The target was argininosuccinate lyase from Bacillota, possibly a single domain of it: MDIEFYNKLNQTLHGDAGKIDRVMRFRYLNEFVKPGQILFAGSSLMEQFPIQEFVADFDLPLTIYNRGVGGFTTSEMLACMQDCVYALRPAYIFINIGTNDLNDPACTPDVLHNRYRTILSGIREHLPQAKLFLLAYYPVNPDVADAGMKEVLKVRSNDCICRANEMVKELAAEVGAAYIDANDDIKDEKGQLKAEYTVEGMHMYANGYKAVLDRLLPHLLTLK

The starting design was a 63-residue minibinder: SHEEYAALMRRLVRRGRLDDKMGRAILLAAYQHNEDAEEYRYYIDLLDRGVSVREVVRRYAAA

The site was largely helical. It combined nonpolar target residues (Phe58, Leu217, Pro218, Leu221) with charged ones (Asp57, Asp59, Asp185, Lys210, Asp214). The binder's first helix ran past target residues 57 to 61, while its second lay along the stretch from Lys210 to Thr222. All structures and binding effects described here were computed, and none was measured in a laboratory.

The first step combined Lys21Ser and Ile44Val, which strengthened predicted binding relative to the starting design. In the binder's second helix, Lys21 had lain against target Asp185 and Asp214, forming a salt bridge with Asp185. The shorter serine hydrogen-bonded to Asp214 instead, and binder Leu8 gained contact with target Asp59. Position 44, in the third helix, had no lasting target contact either way, making serine the likelier but unproven cause. Both mutations were carried forward.

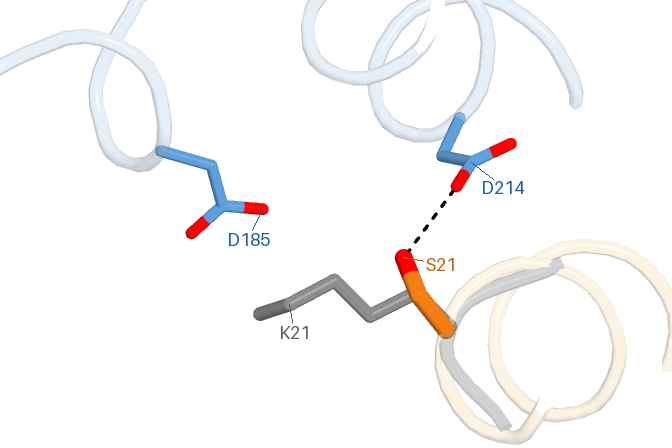
Lys21Ser beside target Asp185 and Asp214, with the old side chain gray, the new one orange and target residues blue. Here and below, any dashes link polar atoms that lie close in one sampled model; the text counts only contacts that most of the models share.

The second step tried Arg11Lys, Arg17Tyr and Gln32Met, which on this prediction would make binding much weaker. Lys11, in the first helix, only grazed target Asp59, as arginine had. In the loops, Tyr17 added target Asp57 to the existing Phe58 contact, and Met32 added Pro218 to Thr222. However, the binder shifted and Leu8 left Asp59, suggesting that the new contacts came with a poorer overall fit.

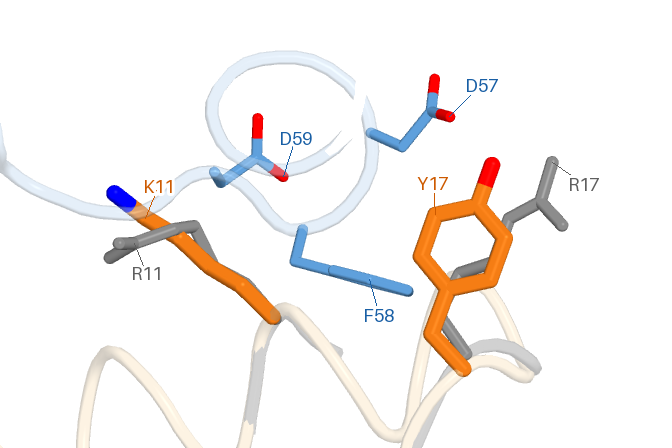
Arg17Tyr and Arg11Lys with target Asp57, Phe58 and Asp59.

The binder with Tyr5Ile, Ser21Asn and Gln32Ser, the third step, was predicted to fall far short of the best design so far. It could not be placed reliably on the target. Tyr5, in the first helix, had rested on target Leu221 and hydrogen-bonded to its backbone, which an isoleucine side chain cannot do. Ser21's bond to Asp214 and Gln32's contact with Thr222 were also at stake, so no single cause stood out.

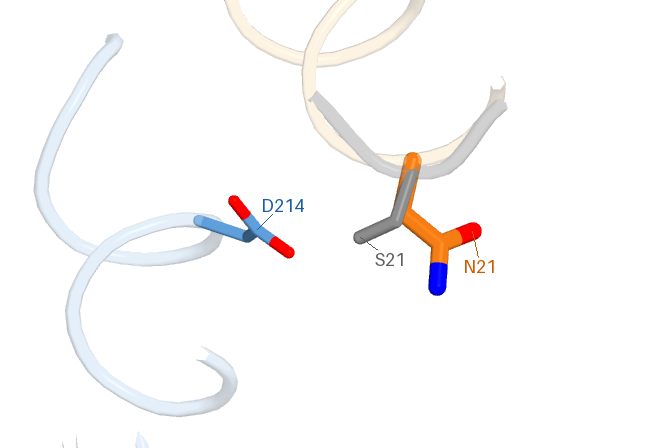
Ser21Asn next to target Asp214.

In the fourth step, Asp19Ser weakened the predicted interaction. This loop aspartate had formed a salt bridge with target Lys210, despite sitting near the like charge of Asp214. Serine hardly reached either, and binder Tyr5 and Ala25 lost their packing against Leu221 and Asp214, respectively. The salt bridge was apparently worth more than the repulsion cost, and Asp19 stayed.

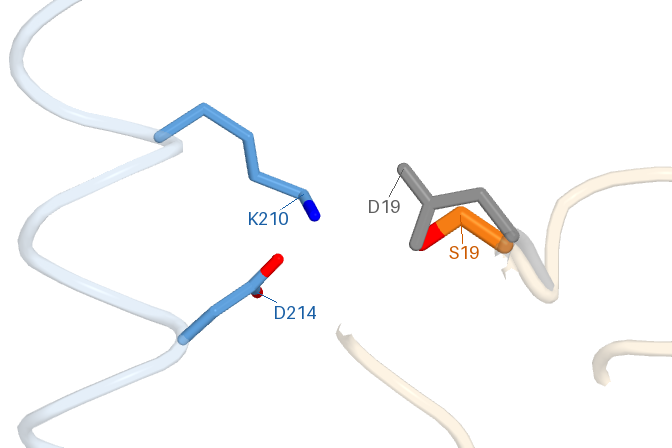
Asp19Ser with target Lys210 and Asp214.

The fifth step paired Leu8Asn with Met22Leu, and the prediction was for far weaker binding. No dependable pose emerged. Met22, in the second helix, had nestled against target Phe58, Lys210 and Leu217, where branched leucine might fit less well than a flexible chain. Asparagine also put a polar group in the first helix where Leu8 had met Asp59, so either mutation could have been responsible.

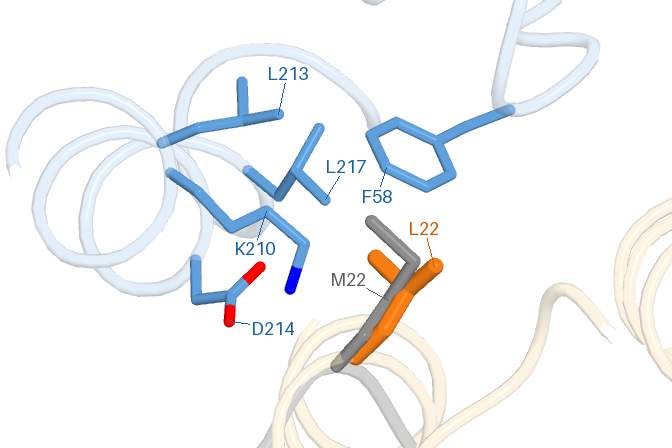
Met22Leu among target Phe58, Lys210, Leu213, Asp214 and Leu217.

With Ser21Leu and Met22Gln, the sixth step's binder was expected to perform far below the best design so far. Its placement was again uncertain. Leucine could not supply serine's hydrogen bond to target Asp214, while glutamine brought an amide to the greasy Phe58 and Leu217. Both were plausible mismatches.

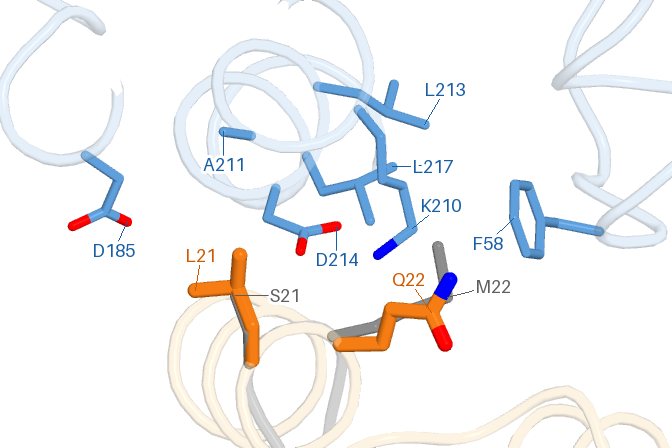
Met22Gln and Ser21Leu, laid onto the earlier design's pose, near target Phe58, Asp185, Asp214 and Leu217.

The seventh step introduced Arg11Gly and Gln32Glu, making the modelled interaction weaker. Glycine gave up arginine's marginal contact with target Asp59, and Leu8 lost that partner too. Glu32 met Thr222 as glutamine had. Glycine may have loosened the first helix, though the added negative charge could also have mattered.

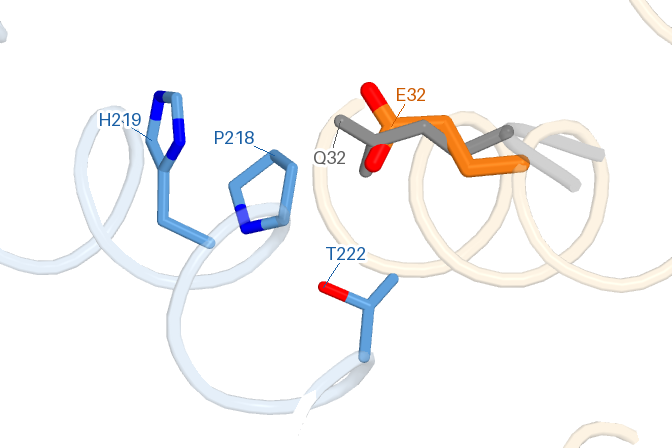
Gln32Glu near target Pro218, His219 and Thr222.

The eighth step brought Arg11Lys, Leu28Ala and His33Tyr, predicted together to weaken binding greatly. Lys11 formed a salt bridge with target Asp59. In the loop after the second helix, His33 had touched Thr222, whereas tyrosine packed against and hydrogen-bonded to Pro218, His219 and Thr222. Ala28 still met Pro218, but offered less nonpolar surface than leucine, and Tyr5 lost its packing on Leu221. These losses may have outweighed the new polar bonds.

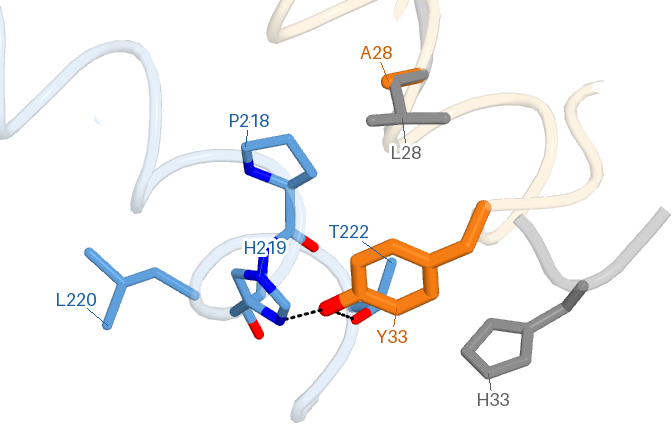
His33Tyr and Leu28Ala near target Pro218, His219 and Thr222, with the old binder laid onto the new pose.

The binder with His33Gly, the ninth step, was predicted to outbind the best design so far. Histidine's contact with target Thr222 disappeared and nothing replaced it, so the contacts did not explain the gain. Gly33 was carried forward.

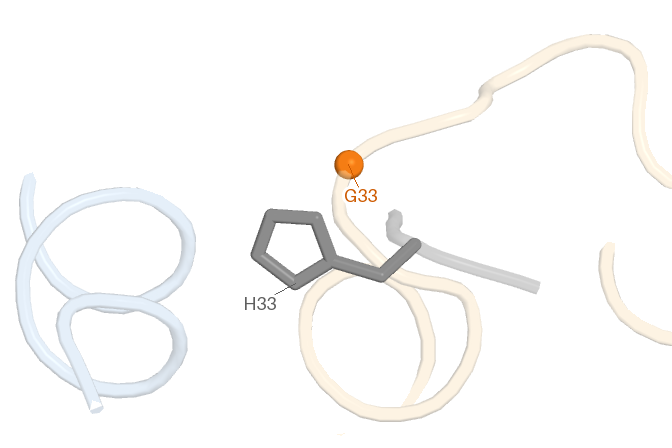
His33Gly, with the old binder laid onto the new pose and no target residue close enough to draw.

In the tenth step, Arg17Tyr and Leu28Val made the predicted interaction much weaker. No trustworthy pose was found. Arg17 had rested on target Phe58, and Leu28, in the second helix, on Pro218. Tyrosine lacks arginine's charge and flexibility, while valine is shorter than leucine and less suited to a helix. Their effects could not be separated.

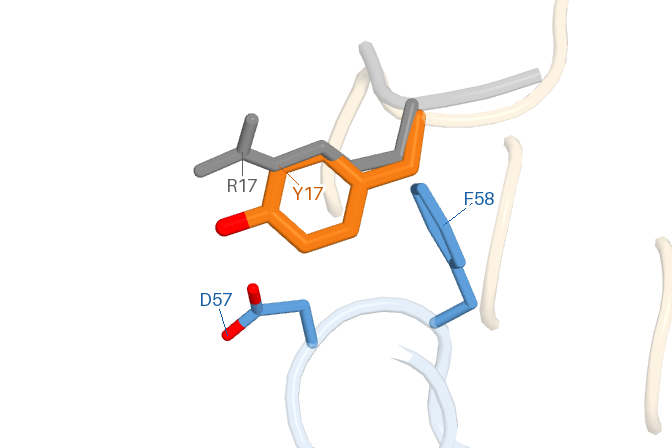
Arg17Tyr beside target Asp57 and Phe58.

The eleventh step, Tyr5Phe with Arg15Ser and Gln32Leu, would on this prediction leave binding far weaker. Lacking the hydroxyl, Phe5 lost the backbone hydrogen bond to target Leu221 and only brushed that residue. In the first helix, Ser15 surrendered arginine's bond to the Asp57 backbone and its salt bridge with Asp59, which Leu8 also left. Leu32 skimmed Pro218 and Thr222, much as glutamine had skimmed Thr222. Binder Arg17 picked up the Asp57 backbone, apparently without making up for the losses.

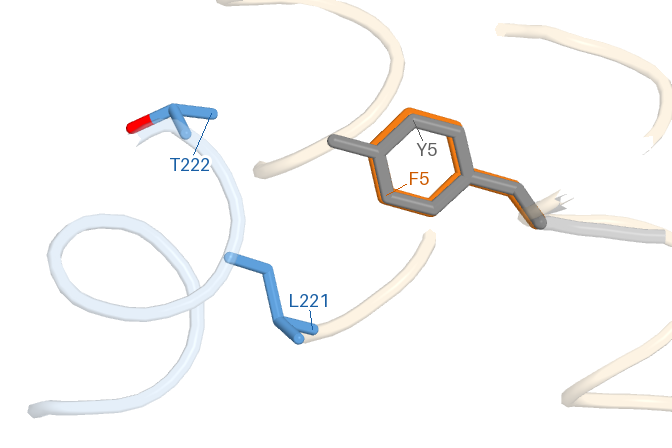
Tyr5Phe with target Leu221 and Thr222.

The twelfth step's binder, carrying Arg11Lys, Arg15His and Ala25Arg, was expected to underperform the best design so far. Lys11 gained a salt bridge with target Asp59, but His15 lost arginine's bonds to Asp57 and Asp59. In the second helix, Ala25 had fitted against Asp214, Leu217 and Pro218. Arginine there lost Leu217 and approached target Arg215, where like charges probably repelled.

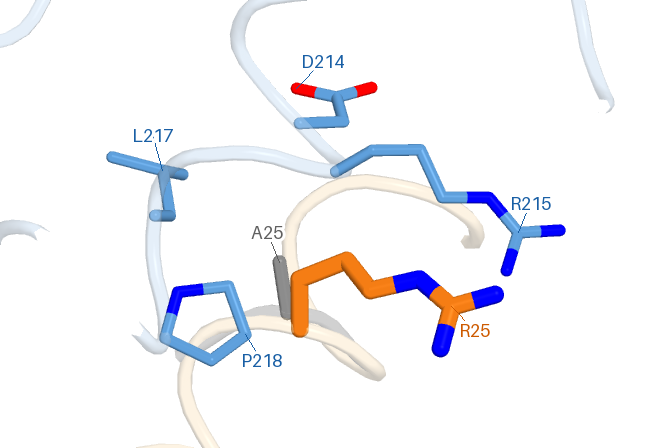
Ala25Arg among target Asp214, Arg215, Leu217 and Pro218.

Leu28Val and Ala29Phe, the thirteenth step, sharply weakened the modelled interaction. The binder had no reliable placement. Ala29, in the second helix, had sat against target Leu221, possibly leaving too little room for a ring. Valine also shortened the side chain facing Pro218, so crowding was not the only candidate.

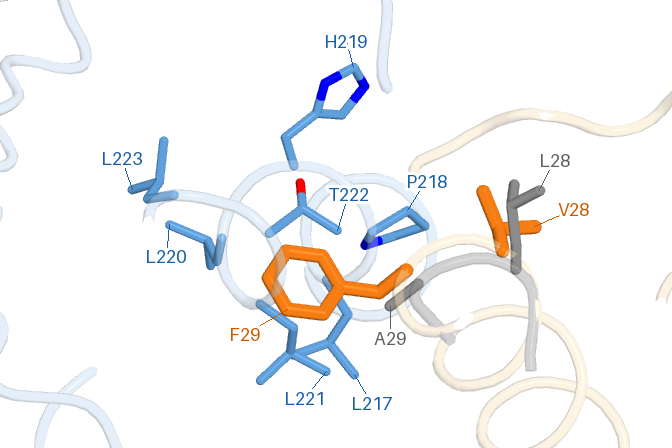
Ala29Phe and Leu28Val, laid onto the earlier design's pose, along target Leu217 to Leu223.

The fourteenth step combined Ser21Arg, Gly33Phe and Asp36Glu, and the prediction was for stronger binding. Arginine replaced serine's hydrogen bond to target Asp214 with a salt bridge and reached Asp185 and Ala211, despite nearby Lys194. Phe33 covered Pro218, His219 and Thr222, where glycine had made no lasting contact. Loop position 36 stayed clear of the target. Binder Ala29 gained Pro218, while Leu8 lost its packing on Asp59 and Met22 on Lys210. Charge pairing and ring packing could both have helped, and all three mutations were carried forward.

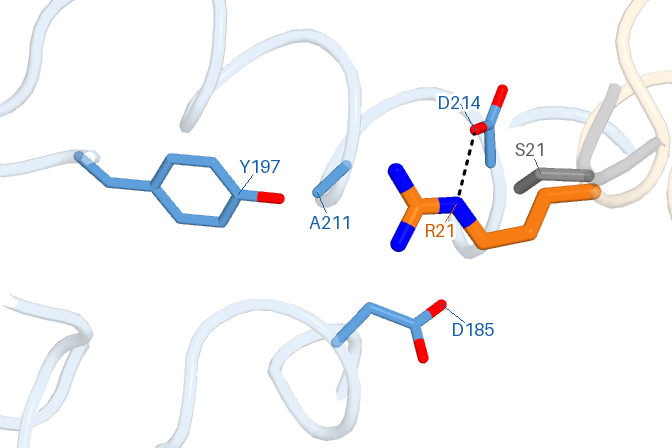
Ser21Arg with target Asp185, Tyr197, Ala211 and Asp214.

The binder with Leu8Asn, Arg21Gln and Ala29Arg, the fifteenth step, was predicted to bind far less well than the best design so far. Its pose could not be settled. Glutamine removed the charge that had paired with target Asp214, and arginine put a bulky, charged group where Ala29 had met Pro218 and Leu221. Leu8 had only lightly touched Phe58, Asp59, Pro61 and Leu221, but might have supported the binder's own fold.

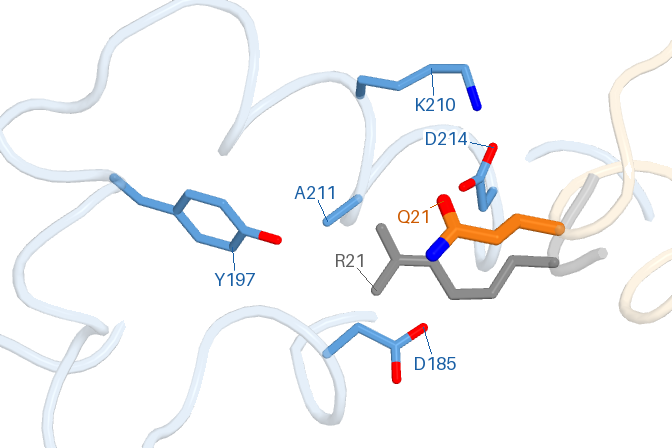
Arg21Gln near target Asp185, Tyr197, Lys210, Ala211 and Asp214.

The best design overall came from the fourteenth step: SHEEYAALMRRLVRRGRLDDRMGRAILLAAYQFNEEAEEYRYYVDLLDRGVSVREVVRRYAAA

It differed from the start by Lys21Arg, His33Phe, Asp36Glu and Ile44Val. Its predicted binding was far stronger, and its interface was modelled with confidence.

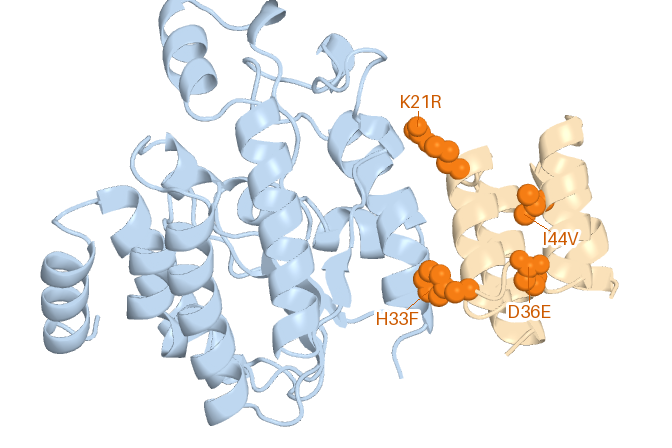
The final complex, with the target pale blue, the binder pale orange and side chains that differ from the start as orange spheres.

The predictions favored a closely fitting nonpolar center: binder Leu12 and Met22 on target Phe58, small Ala25 and Ala29 against Leu217, Pro218 and Leu221, and Leu28 on Pro218. Around it, they favored Tyr5 bonding to the Leu221 backbone, Arg15 engaging Asp57 and Asp59, Arg17 on Phe58, and an acid at position 19 facing Lys210. Position 21 did best pairing with Asp214, through serine or arginine. Position 33 accepted glycine or, in the best design, phenylalanine over Pro218, His219 and Thr222.

The predictions disfavored designs with bulky residues at 25 or 29, shorter ones at 28, asparagine at 8, or replacements for Tyr5, Arg15, Arg17, Asp19 or Met22. Of these, only Asp19 was tested alone, so the other preferences remained inferences from combined mutations.